# Reading the interface of a minibinder for a GNAT acetyltransferase

The target is a GNAT-family acetyltransferase from Priestia, possibly one domain of it: MKTEVRLLTDEDLKEAAIIYTNVFSARPWNEPWSINTAYARLYDISKTPGYIGIGYFHSENNKLTGFIVGNEEQWANYKTFYVNEICVLSSTQQTGIGTSFYLSLTSYLYKKK

The starting binder had 63 residues: PKRYRFPATEEGLEKMDAAISEALMKLANAPKRKRLIINISDKLTDANGEEYYDVEIEFPDDQ

Predicted complex (target, then binder):
Amino acid sequence: MKTEVRLLTDEDLKEAAIIYTNVFSARPWNEPWSINTAYARLYDISKTPGYIGIGYFHSENNKLTGFIVGNEEQWANYKTFYVNEICVLSSTQQTGIGTSFYLSLTSYLYKKK
Amino acid sequence: PKRYRFPATEEGLEKMDAAISEALMKLANAPKRKRLIINISDKLTDANGEEYYDVEIEFPDDQ
């Protein structure tokens, strides 16, 4: 399976909300999300100062399969990144593929271009 | 919290990525919601002129 990692756009948040709802409404979390309330949460995160959202997309159909959203703050000579949400479809949790997704975050935490 | 020092080399950055990836994977698979905080320093230089990053990875709820 070929994948692409990139920054989430505002348009991606609708797809992210569907994934978020499916994942966190199921075991073991069993949280009472709807697509609308999940979208509201992700939208609010996306408007937080220092926001960074990263998505994991299937290359052939461009479907979102996982994401990380959080915010970065300056603290002395450190950047502190708070992971606000992480969400990965169980069908994409294969060895190597999940690691590739997580490996891209460090680049964004240092390379803000 | 786990504390690391990574050389600012290709190999050092690969190890930094691996440490952060492990923490993210642990978070993604956690059966209860947890907080994860990742602290990464600016690029620093030691007394010998070698560049590095200090990194701290925290799961504050695991205390």
């Amino acid at each position: 399976m070929k994948t692409e990692v990139r920054l989430l756009t505002d348009e991606d948040l609708k797809e992210a909300a569907i994934i978020y709802t499916n994942v966190f409404s199921a075991r073991p979390w069993n949280e009472p999300w709807s697509i609308n309330t999940a979208y509201a949460r992700l939208y609010d995160i996306s408007k937080t100062p220092g926001y960074i959202g990263i998505g994991y997309f299937h290359s052939e159909n461009n479907k979102l399969t996982g994401f990380i959203v959080g915010n970065e703050e300056q603290w002395a000579n450190y950047k502190t990144f708070y992971v606000n949400e992480i969400c990965v479809l169980s069908s994409t949790q294969q060895t190597g593929i999940g690691t590739s997704f997580y490996l891209s975050l460090t680049s964004y935490l240092y390379k803000k271009k | 919290p786990k504390r690391y020092r990574f050389p600012a080399t290709e190999e050092g950055l690969e190890k930094m990525d691996a440490a952060i990836s492990e923490a993210l994977m642990k978070l993604a698979n956690a059966p209860k919601r947890k907080r994860l905080i990742i602290n990464i320093s600016d690029k620093l230089t030691d007394a010998n002129g070698e560049e590095y990053y200090d990194v701290e990875i925290e799961f504050p709820d695991d205390q």

The binder's first helix lay against target helix residues Tyr102, Leu103, Thr106 and Tyr110, and reached target Ile68, Val83 and Ile86. Its second strand paired with the target backbone from Lys79 to Val83. The loop between them met target Tyr20, Phe24, Trp29, Glu31 and Glu85.

All structures and binding effects here were computed, and however plausible, none was measured. Every swap is in the binder, and each trial was compared with the baseline, the best design up to that point.

## Trial 1: Pro31Met

Loop residue Pro31 rested against target Pro28. The swap was predicted to be neutral. Methionine kept that contact, although binder Ala30 lost its backbone hydrogen bond to target Trp29. Proline's ring seemed dispensable here, but the baseline stood.

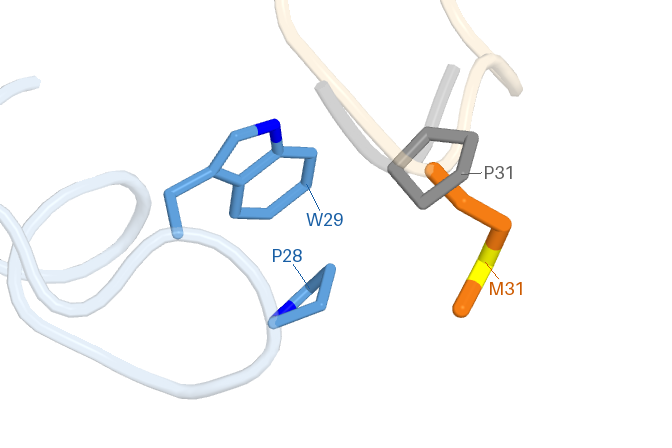
Pro31Met near target Pro28 and Trp29, with the old side chain gray, the new one orange and target residues blue. Here and below, any dashes link polar atoms that lie close in one sampled model; only those that persist from model to model count as bonds in the text.

## Trial 2: Ile20Met, Asn29Leu, Arg33Glu, Asn39Tyr

Ile20 touched target Thr106, while Asn29 and Asn39 hydrogen-bonded to target Gln93 and Thr80, respectively. Arg33 bonded to target Tyr20, lay against Phe24 and Trp29, and formed salt bridges with Glu31 and Glu85.

Computed binding went down sharply, and no reliable complex emerged. Placing a negative charge beside target glutamates was a likely cause, though the other swaps may have contributed.

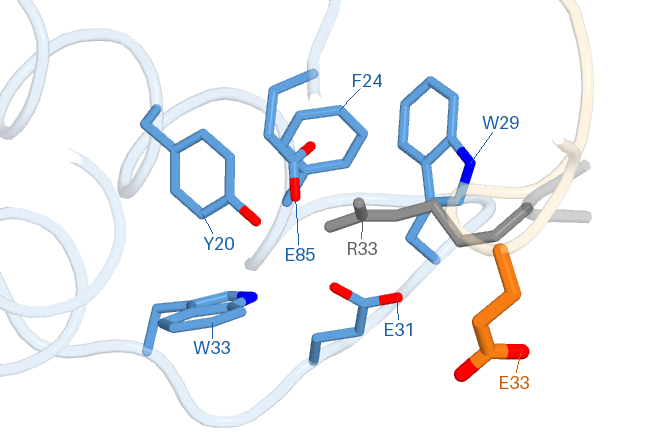
Arg33Glu, laid onto the earlier pose, among target Tyr20, Phe24, Trp29, Glu31 and Glu85.

## Trial 3: Ala28Glu, Ile38Asn

Ala28 touched target Ile86, and Ile38 paired through its backbone with target Phe81. The variant came out far behind in the prediction, with its placement uncertain. Glutamate may have been too large and polar beside Ile86, and asparagine generally suits strands less well than isoleucine.

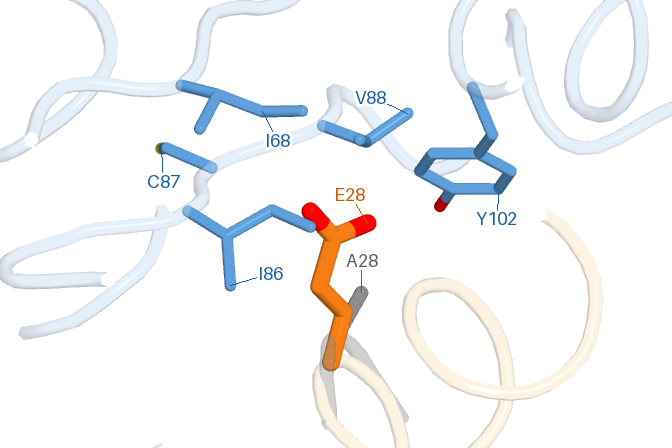
Ala28Glu, laid onto the earlier pose, near target Ile68, Ile86 and Tyr102.

## Trial 4: Leu24Glu, Leu27Phe, Arg33Lys, Ile40Lys

Leu24 nestled among target Ile68, Val83, Ile86, Tyr102 and Leu105, and Leu27 touched target Val83 and Ile86. Arg33 held its loop network, while Ile40 paired with target Lys79 and touched Leu109.

Predicted binding was weaker. The binder shifted, and Glu24 left most of the hydrophobic patch to bond with the backbone of target Ser104 and Leu105. Lys33 kept target Tyr20 and Glu85 but lost the other partners and approached target Arg41, a like charge. Phe27 added target Glu85, and Lys40 traded target Leu109 for Tyr110. The losses at 24 and 33 were plausible culprits.

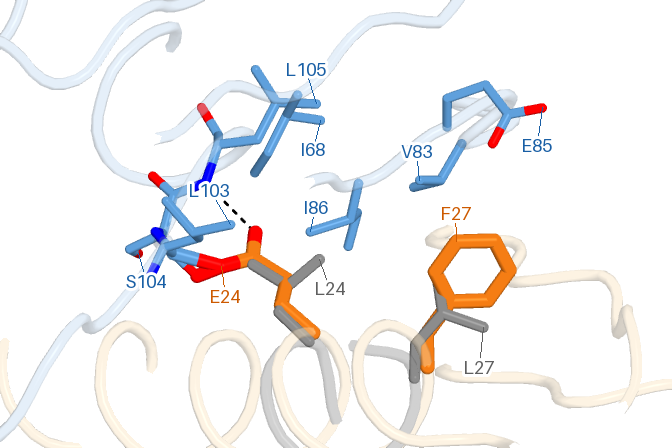
Leu24Glu and Leu27Phe with target Ile68, Val83, Glu85, Ile86, Ser104 and Leu105.

## Trial 5: Leu24Met

This time Leu24, in that same hydrophobic patch, changed alone. The swap was predicted to be deleterious. Methionine retained most partners but missed target Tyr102, and binder Asp17 lost target Leu103. Hydrophobicity apparently was not enough; leucine's shape probably fitted better.

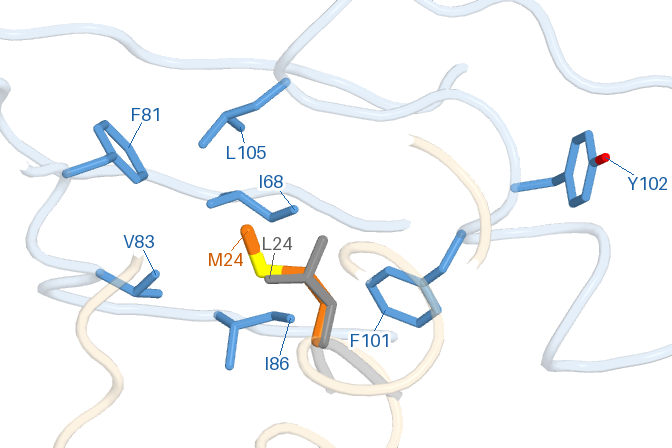
Leu24Met among target Ile68, Val83, Ile86, Tyr102 and Leu105.

## Trial 6: Ser21Pro, Arg33Gln

Ser21 touched target Tyr102, and Arg33 bridged the target glutamates. The pair was expected to reduce affinity greatly, and the binder found no dependable position. Proline tends to break helices and glutamine cannot form salt bridges, so either could have been responsible.

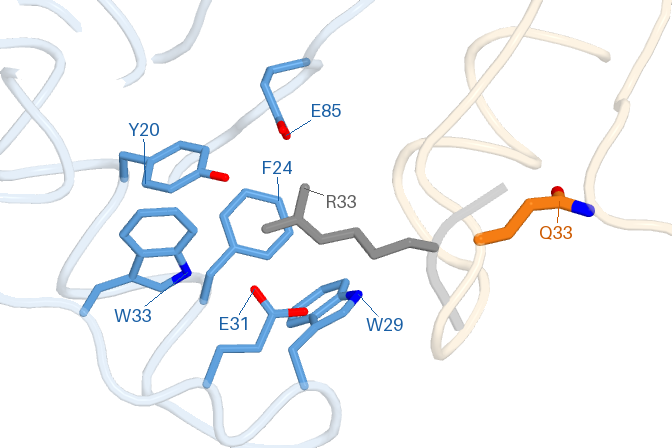
Arg33Gln near target Tyr20, Phe24, Trp29, Glu31 and Glu85.

## Trial 7: Asp17Glu, Lys26Arg, Asn39Thr, Glu50Lys

Asp17 touched target Leu103 and hydrogen-bonded to Thr106, while Asn39 bonded to target Thr80. Lys26 and Glu50 had no lasting target partners.

Computed binding went up, and all four swaps entered the baseline. The longer Glu17 still touched target Leu103 and Thr106 but now bonded to Tyr110. Thr39 kept the bond to target Thr80 and added contact with Tyr78. Positions 26 and 50 stayed out of contact. Extra reach and threonine's preference for strands may have helped, but no swap was isolated.

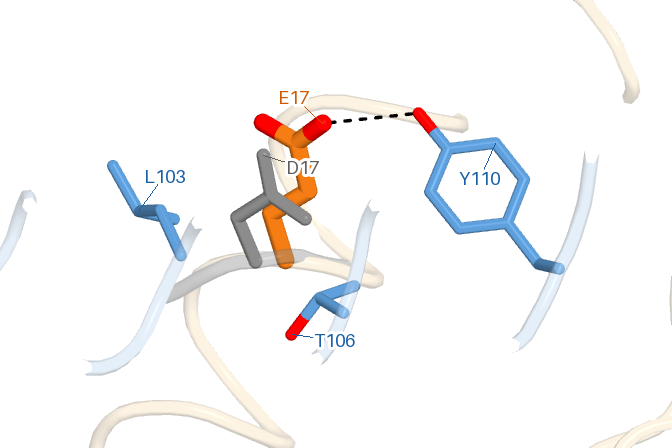
Asp17Glu beside target Leu103, Thr106 and Tyr110.

## Trial 8: Leu36Tyr, Tyr53Arg

Leu36 met target Val83 through both backbone pairing and close contact, and Tyr53 grazed target Tyr110. Predicted binding was much weaker. Tyr36 preserved the contacts, but Arg53 had none. Binder Thr39 lost its bond to target Thr80, and binder Leu13 and Ile40 lost target Tyr110 and Leu109, respectively. These scattered losses suggested a disturbance in how the binder sat.

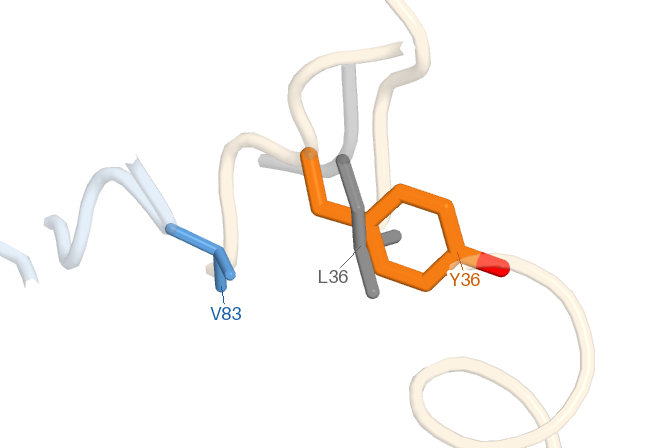
Leu36Tyr next to target Val83.

## Trial 9: Ala30Tyr, Ile38Glu

Ala30 brushed target Trp29, while Ile38 paired with target Phe81 and touched Leu109. Together the swaps were predicted to be strongly deleterious. Tyr30 made a backbone bond to target Trp29. Glu38 kept the strand pairing but exchanged target Leu109 for a hydrogen bond to Tyr110, which binder Leu13 and Met16 no longer touched. As with asparagine earlier, a polar side chain may have been a poor substitute in a hydrophobic spot.

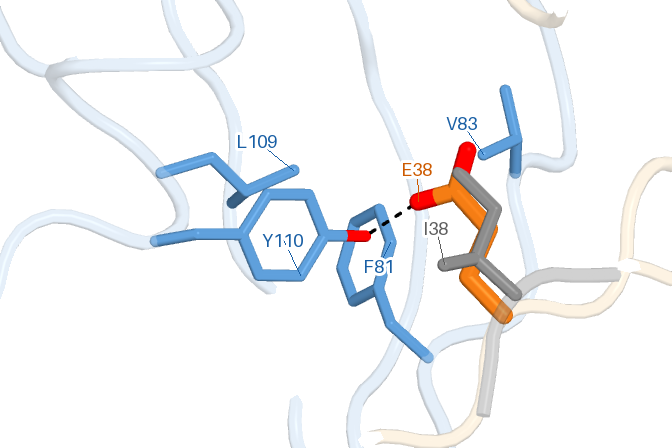
Ile38Glu with target Phe81, Val83, Leu109 and Tyr110.

## Trial 10: Ser41Tyr, Leu44Met

Ser41 had only glancing contact with target Asn77 and Tyr78, as did Leu44 with target Asn77. Computed binding stayed about level, so the baseline remained. Tyr41 settled against target Tyr78, Met44 had no regular partner, and binder Glu17 lost target Leu103. Added contact at this edge seemed to bring no net benefit.

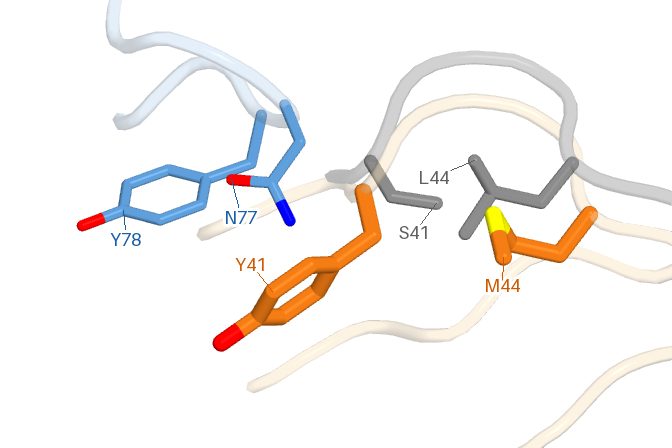
Ser41Tyr and Leu44Met near target Asn77 and Tyr78.

## Trial 11: Ala19Val, Ser21Ala, Glu22Ala, Glu56Val

Only Ser21 met the target, lightly touching Thr99, Tyr102, Leu103 and Thr106. The set was predicted to be neutral and was not kept. Ala21 lay against target Tyr102 and Leu103, and binder Ala28 gained target Tyr102; the other swapped positions stayed clear. A small side chain without a hydroxyl apparently sufficed at 21.

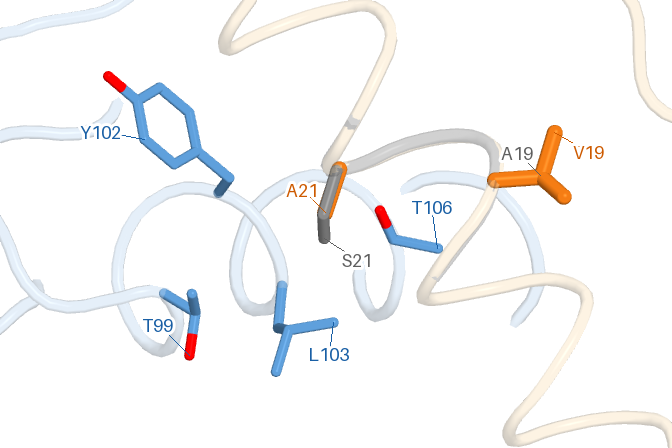
Ser21Ala and Ala19Val with target Thr99, Tyr102, Leu103 and Thr106.

## Trial 12: Glu17Lys, Ser21Asp, Met25His, Lys32Leu

Glu17 touched target Leu103 and Thr106 and bonded to Tyr110. Ser21 skimmed the same target helix, Met25 lay against target Tyr102, and Lys32 brushed target Trp29.

This variant fell far behind in the prediction. Lys17 moved toward target Thr99 and Tyr102, Asp21 met target Gly98, and neither His25 nor Leu32 held a contact. The helix probably seated differently once its binding face was so altered.

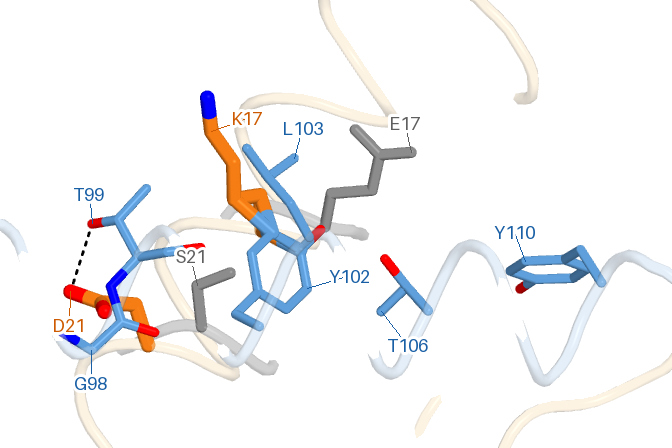
Glu17Lys and Ser21Asp along target Gly98, Thr99, Tyr102, Leu103, Thr106 and Tyr110.

## Trial 13: Glu17Asp, Leu24Ile, Met25Ile, Arg33Pro

Glu17 bonded to target Tyr110, Leu24 occupied the hydrophobic patch, Met25 touched target Tyr102, and Arg33 held its salt bridges. Computed binding dropped steeply, leaving no trustworthy arrangement. Aspartate had been workable in the starting design, so suspicion fell more on losing arginine and on the isoleucines, which branch close to the helix backbone.

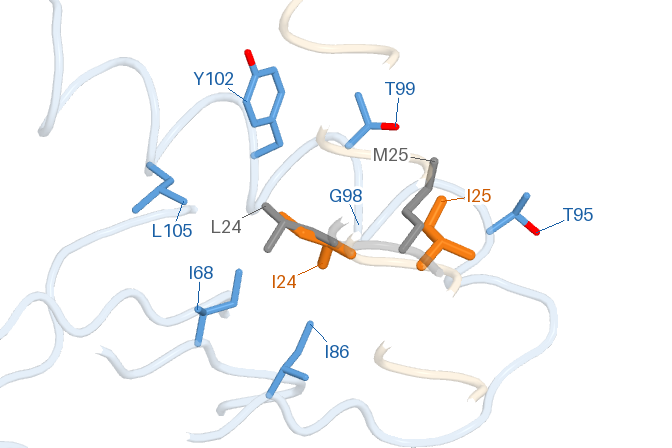
Leu24Ile and Met25Ile near target Ile68, Ile86, Tyr102 and Leu105.

## Trial 14: Leu27Lys, Ala47Glu

Leu27 rested on target Val83 and Ile86, while loop residue Ala47 had no stable target contact. The pair was expected to enhance affinity, and both joined the baseline. Lys27 kept the same partners, presumably through its hydrocarbon stem, and Glu47 remained out of contact. Binder Leu24 and Ile38 both gained target Val83, suggesting a snugger fit that could not be assigned to either swap.

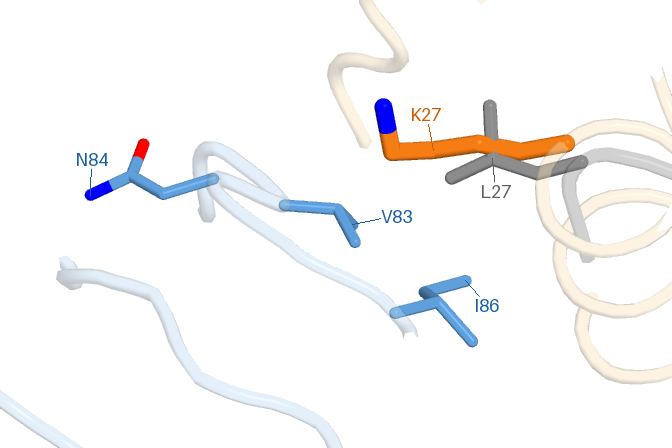
Leu27Lys beside target Val83, Asn84 and Ile86.

## Trial 15: Met16Arg

Met16 lay against target Tyr110. Predicted binding was stronger, and the swap was carried forward. Arg16 hydrogen-bonded to the backbone of target Tyr110. Binder Ile20 gained that tyrosine as binder Leu13 and Glu17 lost it, and binder Ser21 bonded to the backbone of target Tyr102. Arginine's long reach to a backbone acceptor may have helped reseat the helix.

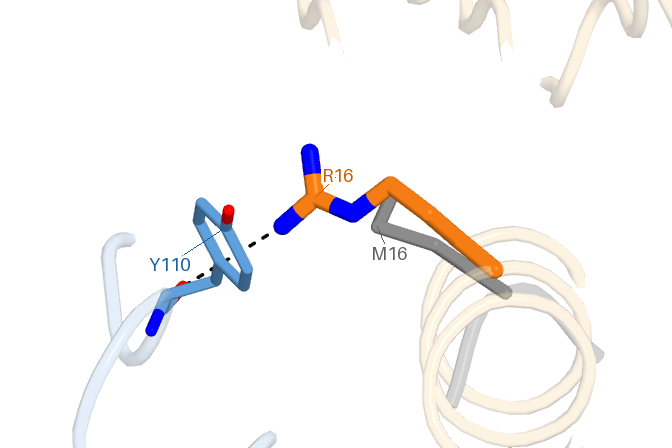
Met16Arg next to target Tyr110.

## Trial 16: Glu17Asn, Ala30Tyr, Leu36Phe, Ile40Phe

Glu17 now touched target Thr106 and Ser107. Ala30, Leu36 and Ile40 made backbone bonds to target Trp29, Val83 and Lys79, respectively, and Ile40 also touched target Tyr110.

The combination was predicted to be highly deleterious. The backbone bonds survived and Phe40 added side-chain contact with target Lys79, while Asn17 lost target Ser107 and binder Asp42 lost close contact with target Asn77. Such small differences did not explain the drop, although aromatics at 30 and 36 had accompanied large predicted losses before.

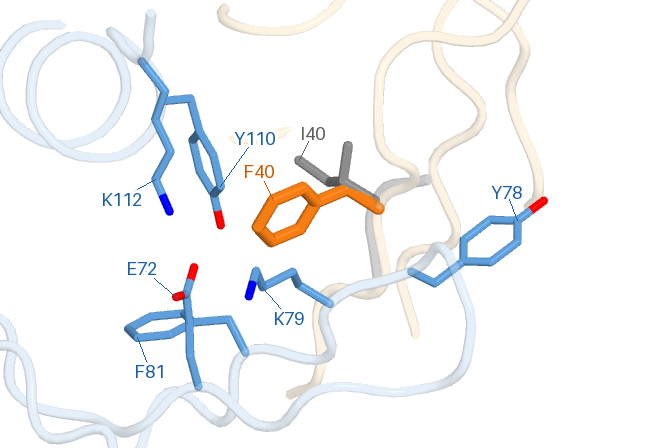
Ile40Phe among target Tyr78, Lys79, Phe81 and Tyr110.

## Trial 17: Met25Leu

Met25 rested against target Tyr102. With leucine there, computed binding went down. Leu25 touched the same tyrosine, so the contacts offered no explanation; methionine's flexible, unbranched chain may have followed the ring better.

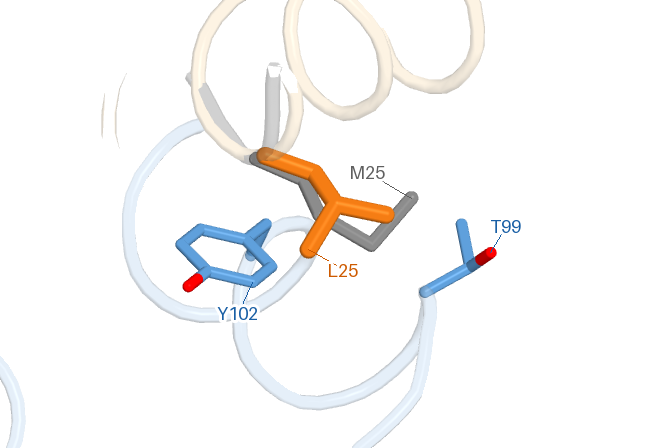
Met25Leu near target Thr99 and Tyr102.

## What the predictions favor

The best design came from trial 15 and carried Met16Arg, Asp17Glu, Lys26Arg, Leu27Lys, Asn39Thr, Ala47Glu and Glu50Lys. It came out far ahead of the start in the prediction, with a confidently modelled interface.

Its sequence was: PKRYRFPATEEGLEKREAAISEALMRKANAPKRKRLIITISDKLTDENGKEYYDVEIEFPDDQ

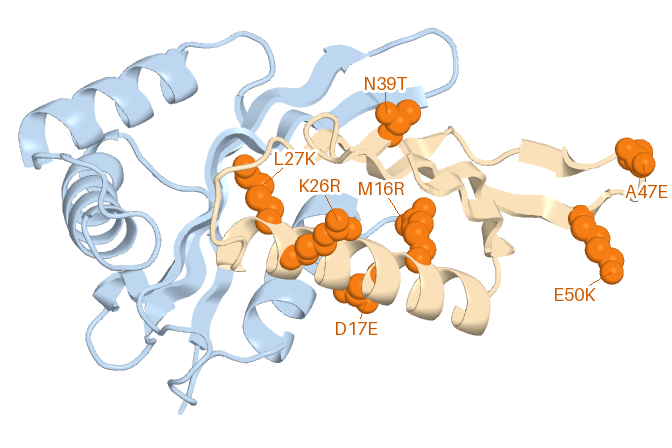
The final complex, with the target pale blue, the binder pale orange and side chains that differ from the start as orange spheres.

On the binder helix, the predictions favored Leu24 against target Ile68, Val83 and Ile86, Met25 against target Tyr102, and Arg16 reaching the backbone of target Tyr110. Single swaps supported each of these. Glu17, hydrophobic Ile20, small residues at 21 and 28, and long-stemmed Lys27 completed that face, on less direct evidence.

In the loop, the predictions favored Arg33, positively charged beside target Glu31 and Glu85 and resting on target Phe24 and Trp29. Every variant lacking it came out behind, though it was never changed alone. On the strand, they favored backbone pairing through aliphatic Leu36, Ile38 and Ile40, with Thr39 bonding to target Thr80.

Judging from combined swaps, the changes to avoid were acidic residues at 21, 24, 28 or 33, proline within the helix, polar residues at 38, and aromatics at 30 or 36.